Side-chain replacements in a minibinder against a bacterial STAS/SEC14 domain-containing protein

The target is a bacterial STAS/SEC14 domain-containing protein with the sequence: MIEVLTDFPDEVAAFVCHGHVTKDDYETVVIPDIEKRLLNHDKVRIYYEIGSDFGGFDPGAMWEDTKLGFSHFLRWERFAVVTDIEWIKQTVKFVGFLMPGELRTFTPTQAEEARAWVSAESG

The starting design is a 93-residue minibinder with the sequence: PIQEYEDAFEDLKEWYEENKDDPQIHGGLVFTAFIFVHSLDFIFGQDPDLRDEVLDLLDEAEELLKKMKKEMPDYADQVQEIIEIVKKIKKRL

In silico complex, binder last:
């Protein structure tokens, strides 16, 4: 399940992952929210928080969505991932070398730092 | 540049070898391999000057994916889908 956070600037799409994250979560929550912000902004920023009740992603369901969303990822400026799950941190590290923009991981105790960084004015 | 993708692929191989026996990591490995193949094609696969380098990396990625399919049977179908994508990209190039 994905919760949308609303305490961020309009160019920031902010989410919390709970339990199992499914293809439906991605298609009905994440993608529409990002596309809506892209109507009003040339580049968007993303904040993902991995909740303490996170149970995993459904990787088989993400294939078609990643393919459709890939051109949109060229329009993103910053991507903050808040987690203490080691494989997610390693995944973000790899994706950070593969995608444009800035990607960073933060621990759960650094969540306020992550929010500040992803929301900060461009340098 | 494509050299950064070559370096990232070596890191992905190391991550796989260190963690392939941990089922909690299998999903992340499959997802990362999926993103790697797609981003490689999207960013560099349209440049004819980089064709040989992209093909070499796709060959290496296919070898890793075949190992992943064999050693992570719960994700074998998803890994096979990525293998088919690699083959489709190689035919286009």
């Amino acid at each position: 399940m994905i919760e949308v956070l609303t305490d961020f600037p309009d160019e920031v799409a902010a989410f919390v992952c709970h339990g199992h994250v499914t293809k439906d979560d991605y298609e009905t929550v994440v993608i529409p929210d990002i596309e809506k912000r892209l109507l009003n902004h040339d580049k968007v920023r993303i904040y993902y928080e991995i909740g303490s009740d996170f149970g995993g992603f459904d990787p088989g369901a993400m294939w078609e969505d990643t393919k459709l969303g890939f051109s949109h990822f060229l329009r993103w400026e910053r991507f903050a991932v808040v987690t203490d799950i080691e494989w997610i941190k390693q995944t973000v590290k790899f994706v950070g070398f593969l995608m444009p923009g800035e990607l960073r991981t933060f621990t759960p105790t650094q969540a306020e730092e992550a929010r500040a960084w992803v929301s900060a004015e461009s340098g | 540049p494509i050299q950064e993708y070559e370096d990232a692929f070596e890191d992905l191989k190391e991550w796989y070898e260190e963690n392939k026996d941990d089922p909690q990591i299998h999903g992340g490995l499959v997802f990362t391999a999926f993103i790697f193949v797609h981003s490689l094609d999207f960013i560099f696969g349209q440049d004819p000057d980089l064709r040989d380098e992209v093909l070499d990396l796709l060959d290496e990625a296919e070898e890793l994916l075949k190992k992943m399919k064999k050693e992570m049977p719960d994700y074998a179908d998803q890994v096979q889908e990525i293998i088919e994508i690699v083959k489709k990209i190689k035919k286009r190039l």

All structures and binding outcomes described here are computed predictions, not measurements.

Predicted engagement of the target intensifies with the A8F/I25V mutant. In binder helix 1, A8 only grazes target F94 and L98, whereas F8 packs against both and against F97. In helix 2, the smaller V25 keeps little of the contact that I25 makes with target W87, and elsewhere binder Y5 loses its hydrogen bond to the target L98 backbone. Fuller coverage of the hydrophobic patch plausibly outweighs these losses, although neither replacement is tested alone. This mutant becomes the working design.

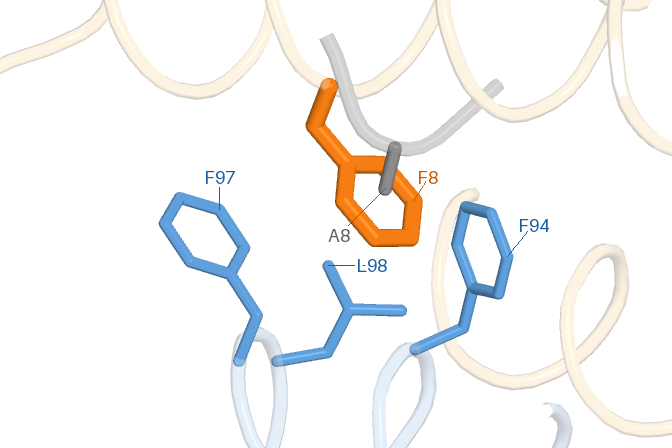
Binder replacement A8F beside target F94, F97 and L98, with the old side chain in gray, the new one in orange and target residues in blue. These views use one predicted model apiece and draw its polar contacts as dashes; the text goes by what most predictions agree on, which may be fewer bonds.

Carrying F8I/I35E, the binder is about unchanged in predicted binding relative to the working design. I8 meets the same target residues as F8. In helix 2, I35 lies against target F70, L98 and M99, of which E35 retains only M99, and binder Y5 loses target F97. The contacts do not explain why a charge is tolerated on so nonpolar a surface. Neither replacement is kept.

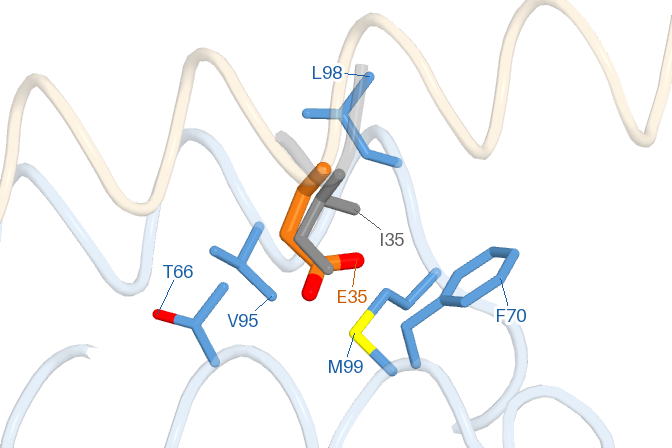
Binder replacement I35E with target T66, F70, V95, L98 and M99.

The D11F mutant is expected to leave the binder less able to bind the target. D11, in helix 1, rests against target F94, but F11 finds no stable partner. Binder Y5 also loses target F97, and binder T32 loses F94. Added hydrophobic bulk seems to offer nothing here and may unsettle neighboring contacts, so D11 stays.

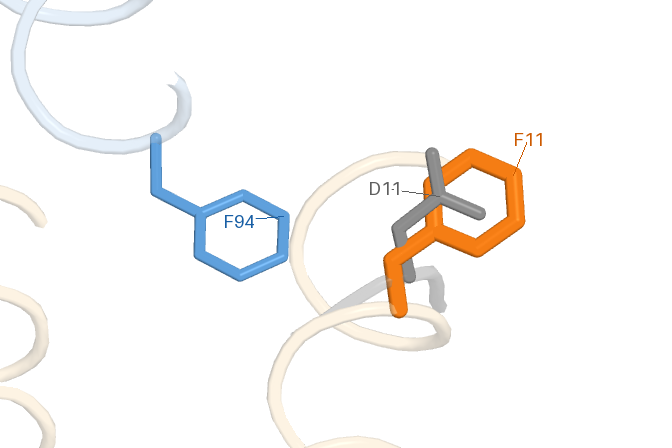
Binder replacement D11F with target F94.

Modelled engagement wanes with the T32N mutant. Both threonine and asparagine at this helix 2 position contact target F94, but farther along the helix, binder F36 parts from target L98 and binder S39 from target F73. The more polar amide may sit less well against the aromatic ring and alter how the helix lies. T32 is retained.

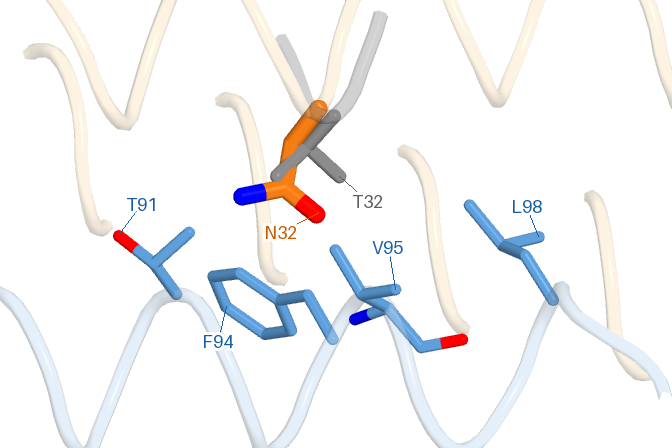
Binder replacement T32N with target T91, F94, V95 and L98.

With W15V/G28T, the binder is severely impaired in predicted binding. In the working design, W15 of helix 1 spans target Q90, T91 and F94, while G28 of helix 2 lightly brushes target W87 and T91. The mutant cannot be placed reliably on the target. Removal of the broad indole ring, crowding at position 28 or both could be responsible, and the pair is dropped.

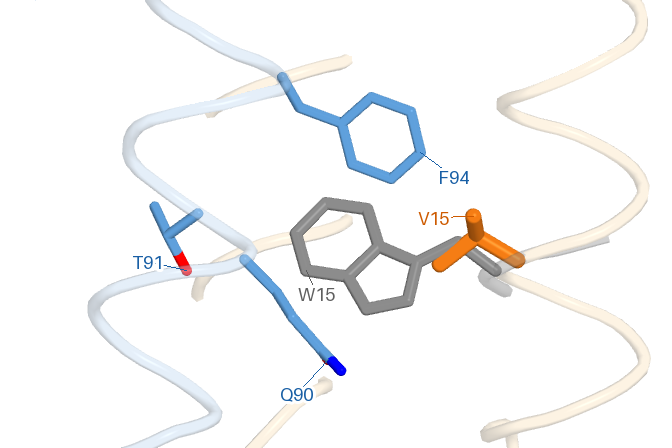
Binder replacement W15V with target Q90, T91 and F94.

The F34Y mutant is predicted to leave the binder better able to bind. F34, in helix 2, lies against W63, T66 and F70 on a target helix, and Y34 keeps these contacts while reaching K67. Binder F31 also gains target D65, and binder Y75, in a loop, gains target M62. Tyrosine likely suits the site because it preserves the ring and adds a polar tip compatible with a nearby lysine. F34Y joins the working design.

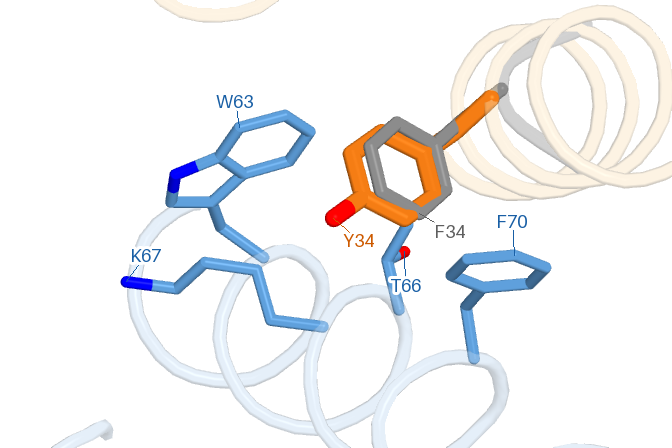
Binder replacement F34Y with target W63, T66, K67 and F70.

Computed engagement falls sharply with the D11L/T32Y mutant. L11 gives up the contact of D11 with target F94, while Y32 touches target T91 as well as F94, and the binder shifts on the target. Binder E4, Y5 and W15 pick up target F97, F94 and W87, respectively, but binder F8 loses target L98, and W15 loses its packing and hydrogen bond with target Q90. The bulky tyrosine may force a poorer arrangement, though its effect cannot be separated from that of D11L. Both are set aside.

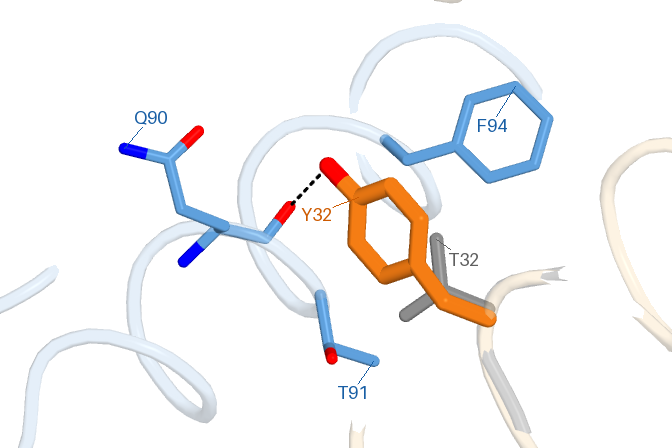
Binder replacement T32Y with target Q90, T91 and F94, the old binder superimposed on the new pose.

Carrying G28Q/Y34L, the binder is predicted to bind far more weakly than the working design. G28 sits just within reach of target M62, W87 and T91, and Y34 covers target W63, T66, K67 and F70. No dependable bound arrangement emerges for the mutant, so its contacts are unknown. Glutamine may not fit where glycine does, and leucine may be a poor substitute for the ring. Neither is carried forward.

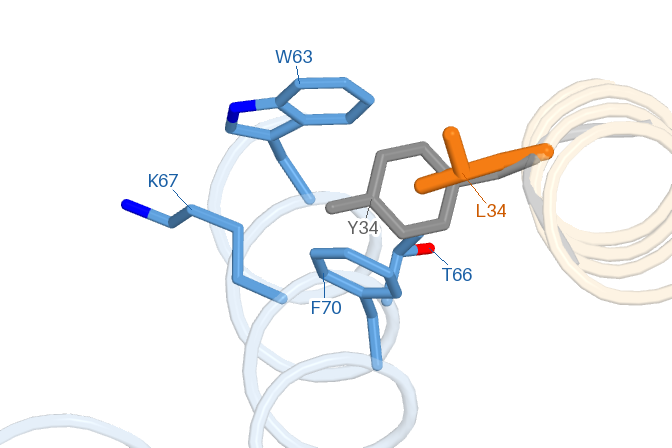
Binder replacement Y34L with target W63, T66, K67 and F70.

The W15L mutant is expected to leave the binder much less able to bind. W15 hydrogen-bonds to target Q90 and packs across Q90, T91 and F94, whereas with L15 the binder's position on the target is uncertain. Leucine is hydrophobic but has neither a broad flat face nor a side-chain hydrogen-bond donor, which suggests that hydrophobicity alone is insufficient here. W15 stays.

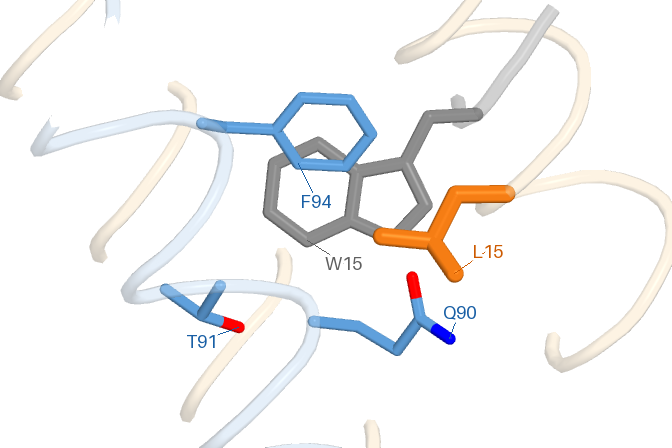
Binder replacement W15L with target Q90, T91 and F94.

Predicted engagement strengthens with the F31K mutant. F31, in helix 2, contacts target D65, T66 and V95, placing a nonpolar ring beside an acidic residue. K31 forms a salt bridge with D65 and still lies against T66 and V95, while binder I35 exchanges target F70 for V95. Lysine probably matches this mixed surface because its methylene groups supply packing and its amine supplies the opposite charge. F31K enters the working design.

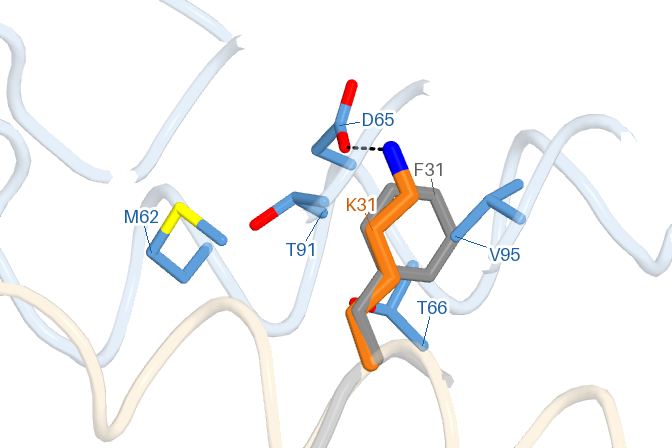
Binder replacement F31K with target M62, D65, T66, T91 and V95.

With L12F, the binder is essentially unchanged in modelled binding. L12, in helix 1, makes marginal contact with target F94, and F12 packs more fully against it. Binder V25 gains target W87, but binder T32 loses F94, so the changes may simply offset one another. The working design keeps L12.

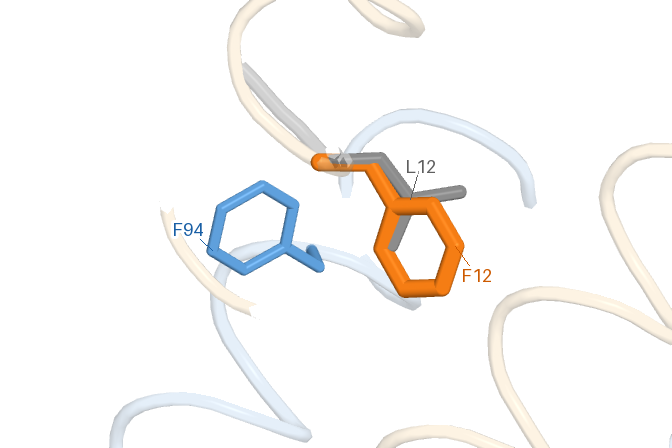
Binder replacement L12F with target F94.

The I35L mutant is predicted to leave the binder about as able to bind as before. I35 contacts target V95, L98 and M99, and L35 adds F70 to these. Together with the neutral result for F8I/I35E, this suggests a permissive position, where an extra contact need not bring a benefit. I35 is retained.

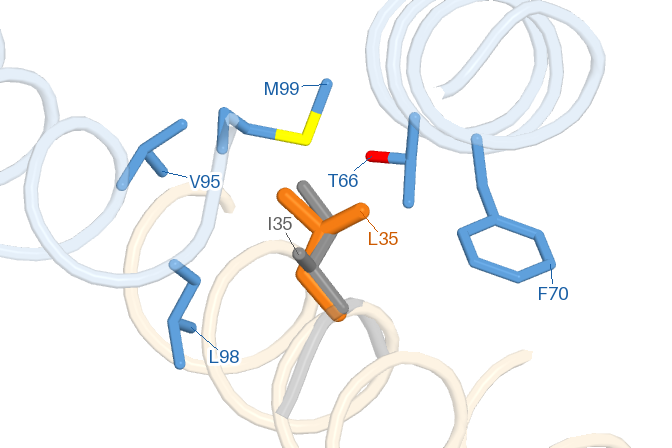
Binder replacement I35L with target T66, F70, V95, L98 and M99.

Computed engagement drops steeply with the Y34N mutant. N34 still touches target W63 and T66 but, unlike Y34, reaches neither K67 nor F70. A short polar side chain apparently cannot stand in for a ring that extends along this face of the target helix. The replacement is not kept.

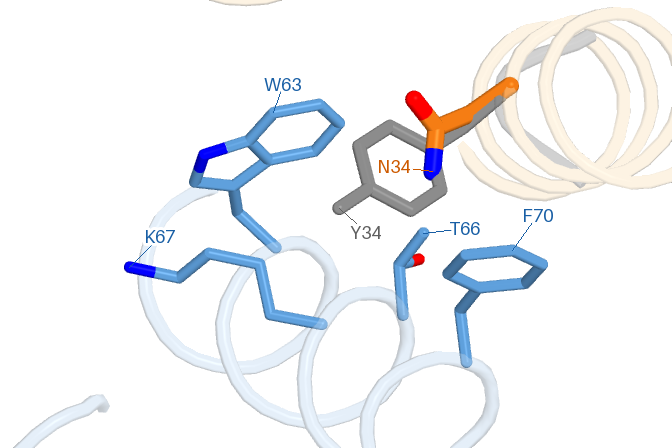
Binder replacement Y34N with target W63, T66, K67 and F70.

Carrying W15G, the binder is greatly impaired in predicted binding relative to the working design. G15 has no lasting contact with the target, so the hydrogen bond to Q90 and the packing against Q90, T91 and F94 disappear. A new contact between binder V25 and target W87 does not appear to compensate. As with W15L, loss of the indole is the likely cause, and glycine may also loosen helix 1. W15 remains.

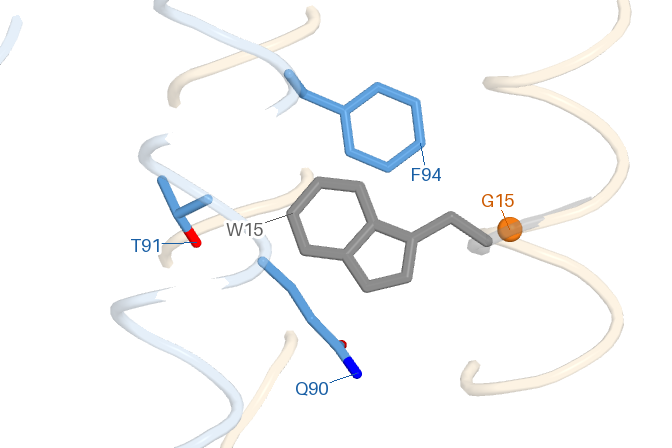
Binder replacement W15G with target Q90, T91 and F94.

The Y34I mutant is expected to leave the binder far less able to bind. Of the target residues that Y34 covers, I34 holds only F70, losing W63, T66 and K67. Binder S39 gains a hydrogen bond to the backbone of target L98, but this seems a poor exchange for the reach of the ring. Y34 is kept.

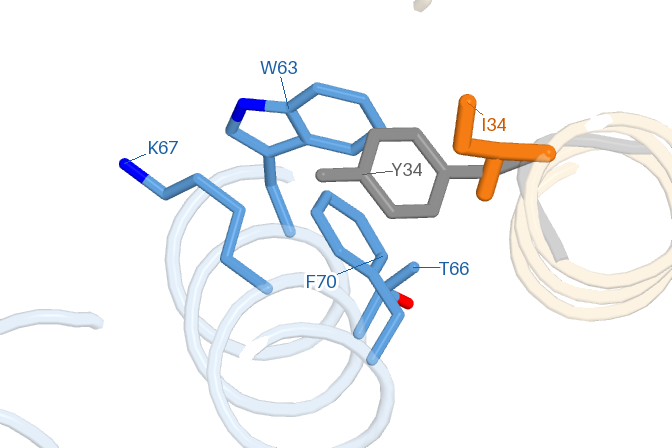
Binder replacement Y34I with target W63, T66, K67 and F70.

Predicted engagement weakens greatly with the Y34L mutant. L34 keeps target W63 and T66 but loses K67 and F70, just as asparagine does. Binder I35 gains target T66, and binder V30 loses target W63. The similar behavior of polar and aliphatic replacements points to size and aromatic shape as the requirement. Y34L alone could also account for the G28Q/Y34L result, leaving the effect of G28Q unresolved. The working design is unchanged.

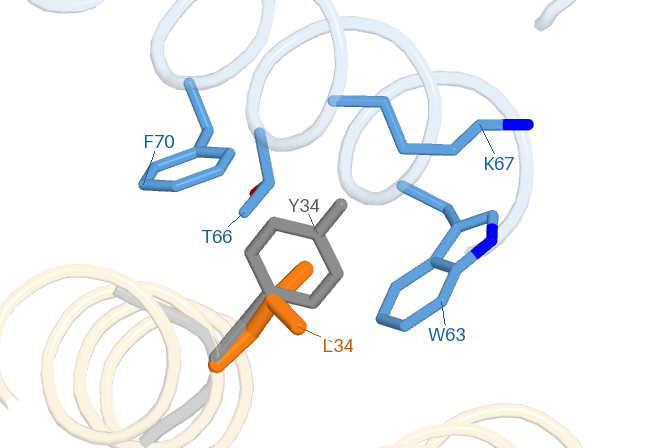
Binder replacement Y34L with target W63, T66, K67 and F70.

The best design overall is A8F/I25V/F31K/F34Y, which has a confidently modelled interface and is predicted to bind far better than the starting design. Its sequence is: PIQEYEDFFEDLKEWYEENKDDPQVHGGLVKTAYIFVHSLDFIFGQDPDLRDEVLDLLDEAEELLKKMKKEMPDYADQVQEIIEIVKKIKKRL

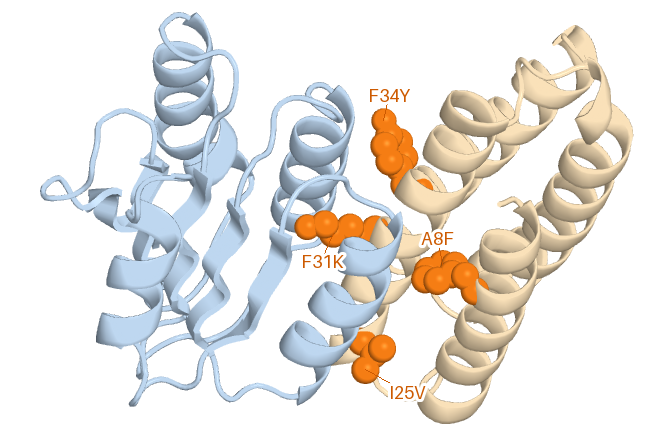
The whole final complex, with the target in pale blue, the binder in pale orange and side chains that differ from the start as orange spheres.

The predictions favor a binder that covers two largely hydrophobic helical stretches of this target, each with a large aromatic side chain. Against target Q90, T91 and F94, they favor tryptophan at binder position 15, which provides both a broad surface and a hydrogen bond. Against target W63, T66, K67 and F70, they favor a ring at binder position 34, with tyrosine ahead of phenylalanine. Between these sites, lysine at binder position 31 pairs with target D65 while preserving nonpolar packing. A substantial hydrophobic residue at binder position 8, either phenylalanine or isoleucine, appears to suit target F94, F97 and L98, although that evidence comes only from double mutants.

Around target F94, the predictions favor keeping the compact binder residues D11 and T32, while binder positions 12 and 35 tolerate the replacements tried. They argue against smaller, nonaromatic side chains at binder positions 15 and 34, phenylalanine at 11 and asparagine at 32. Leucine at 11, tyrosine at 32 and larger residues in place of binder G28 also warrant caution, though each appears only alongside another replacement.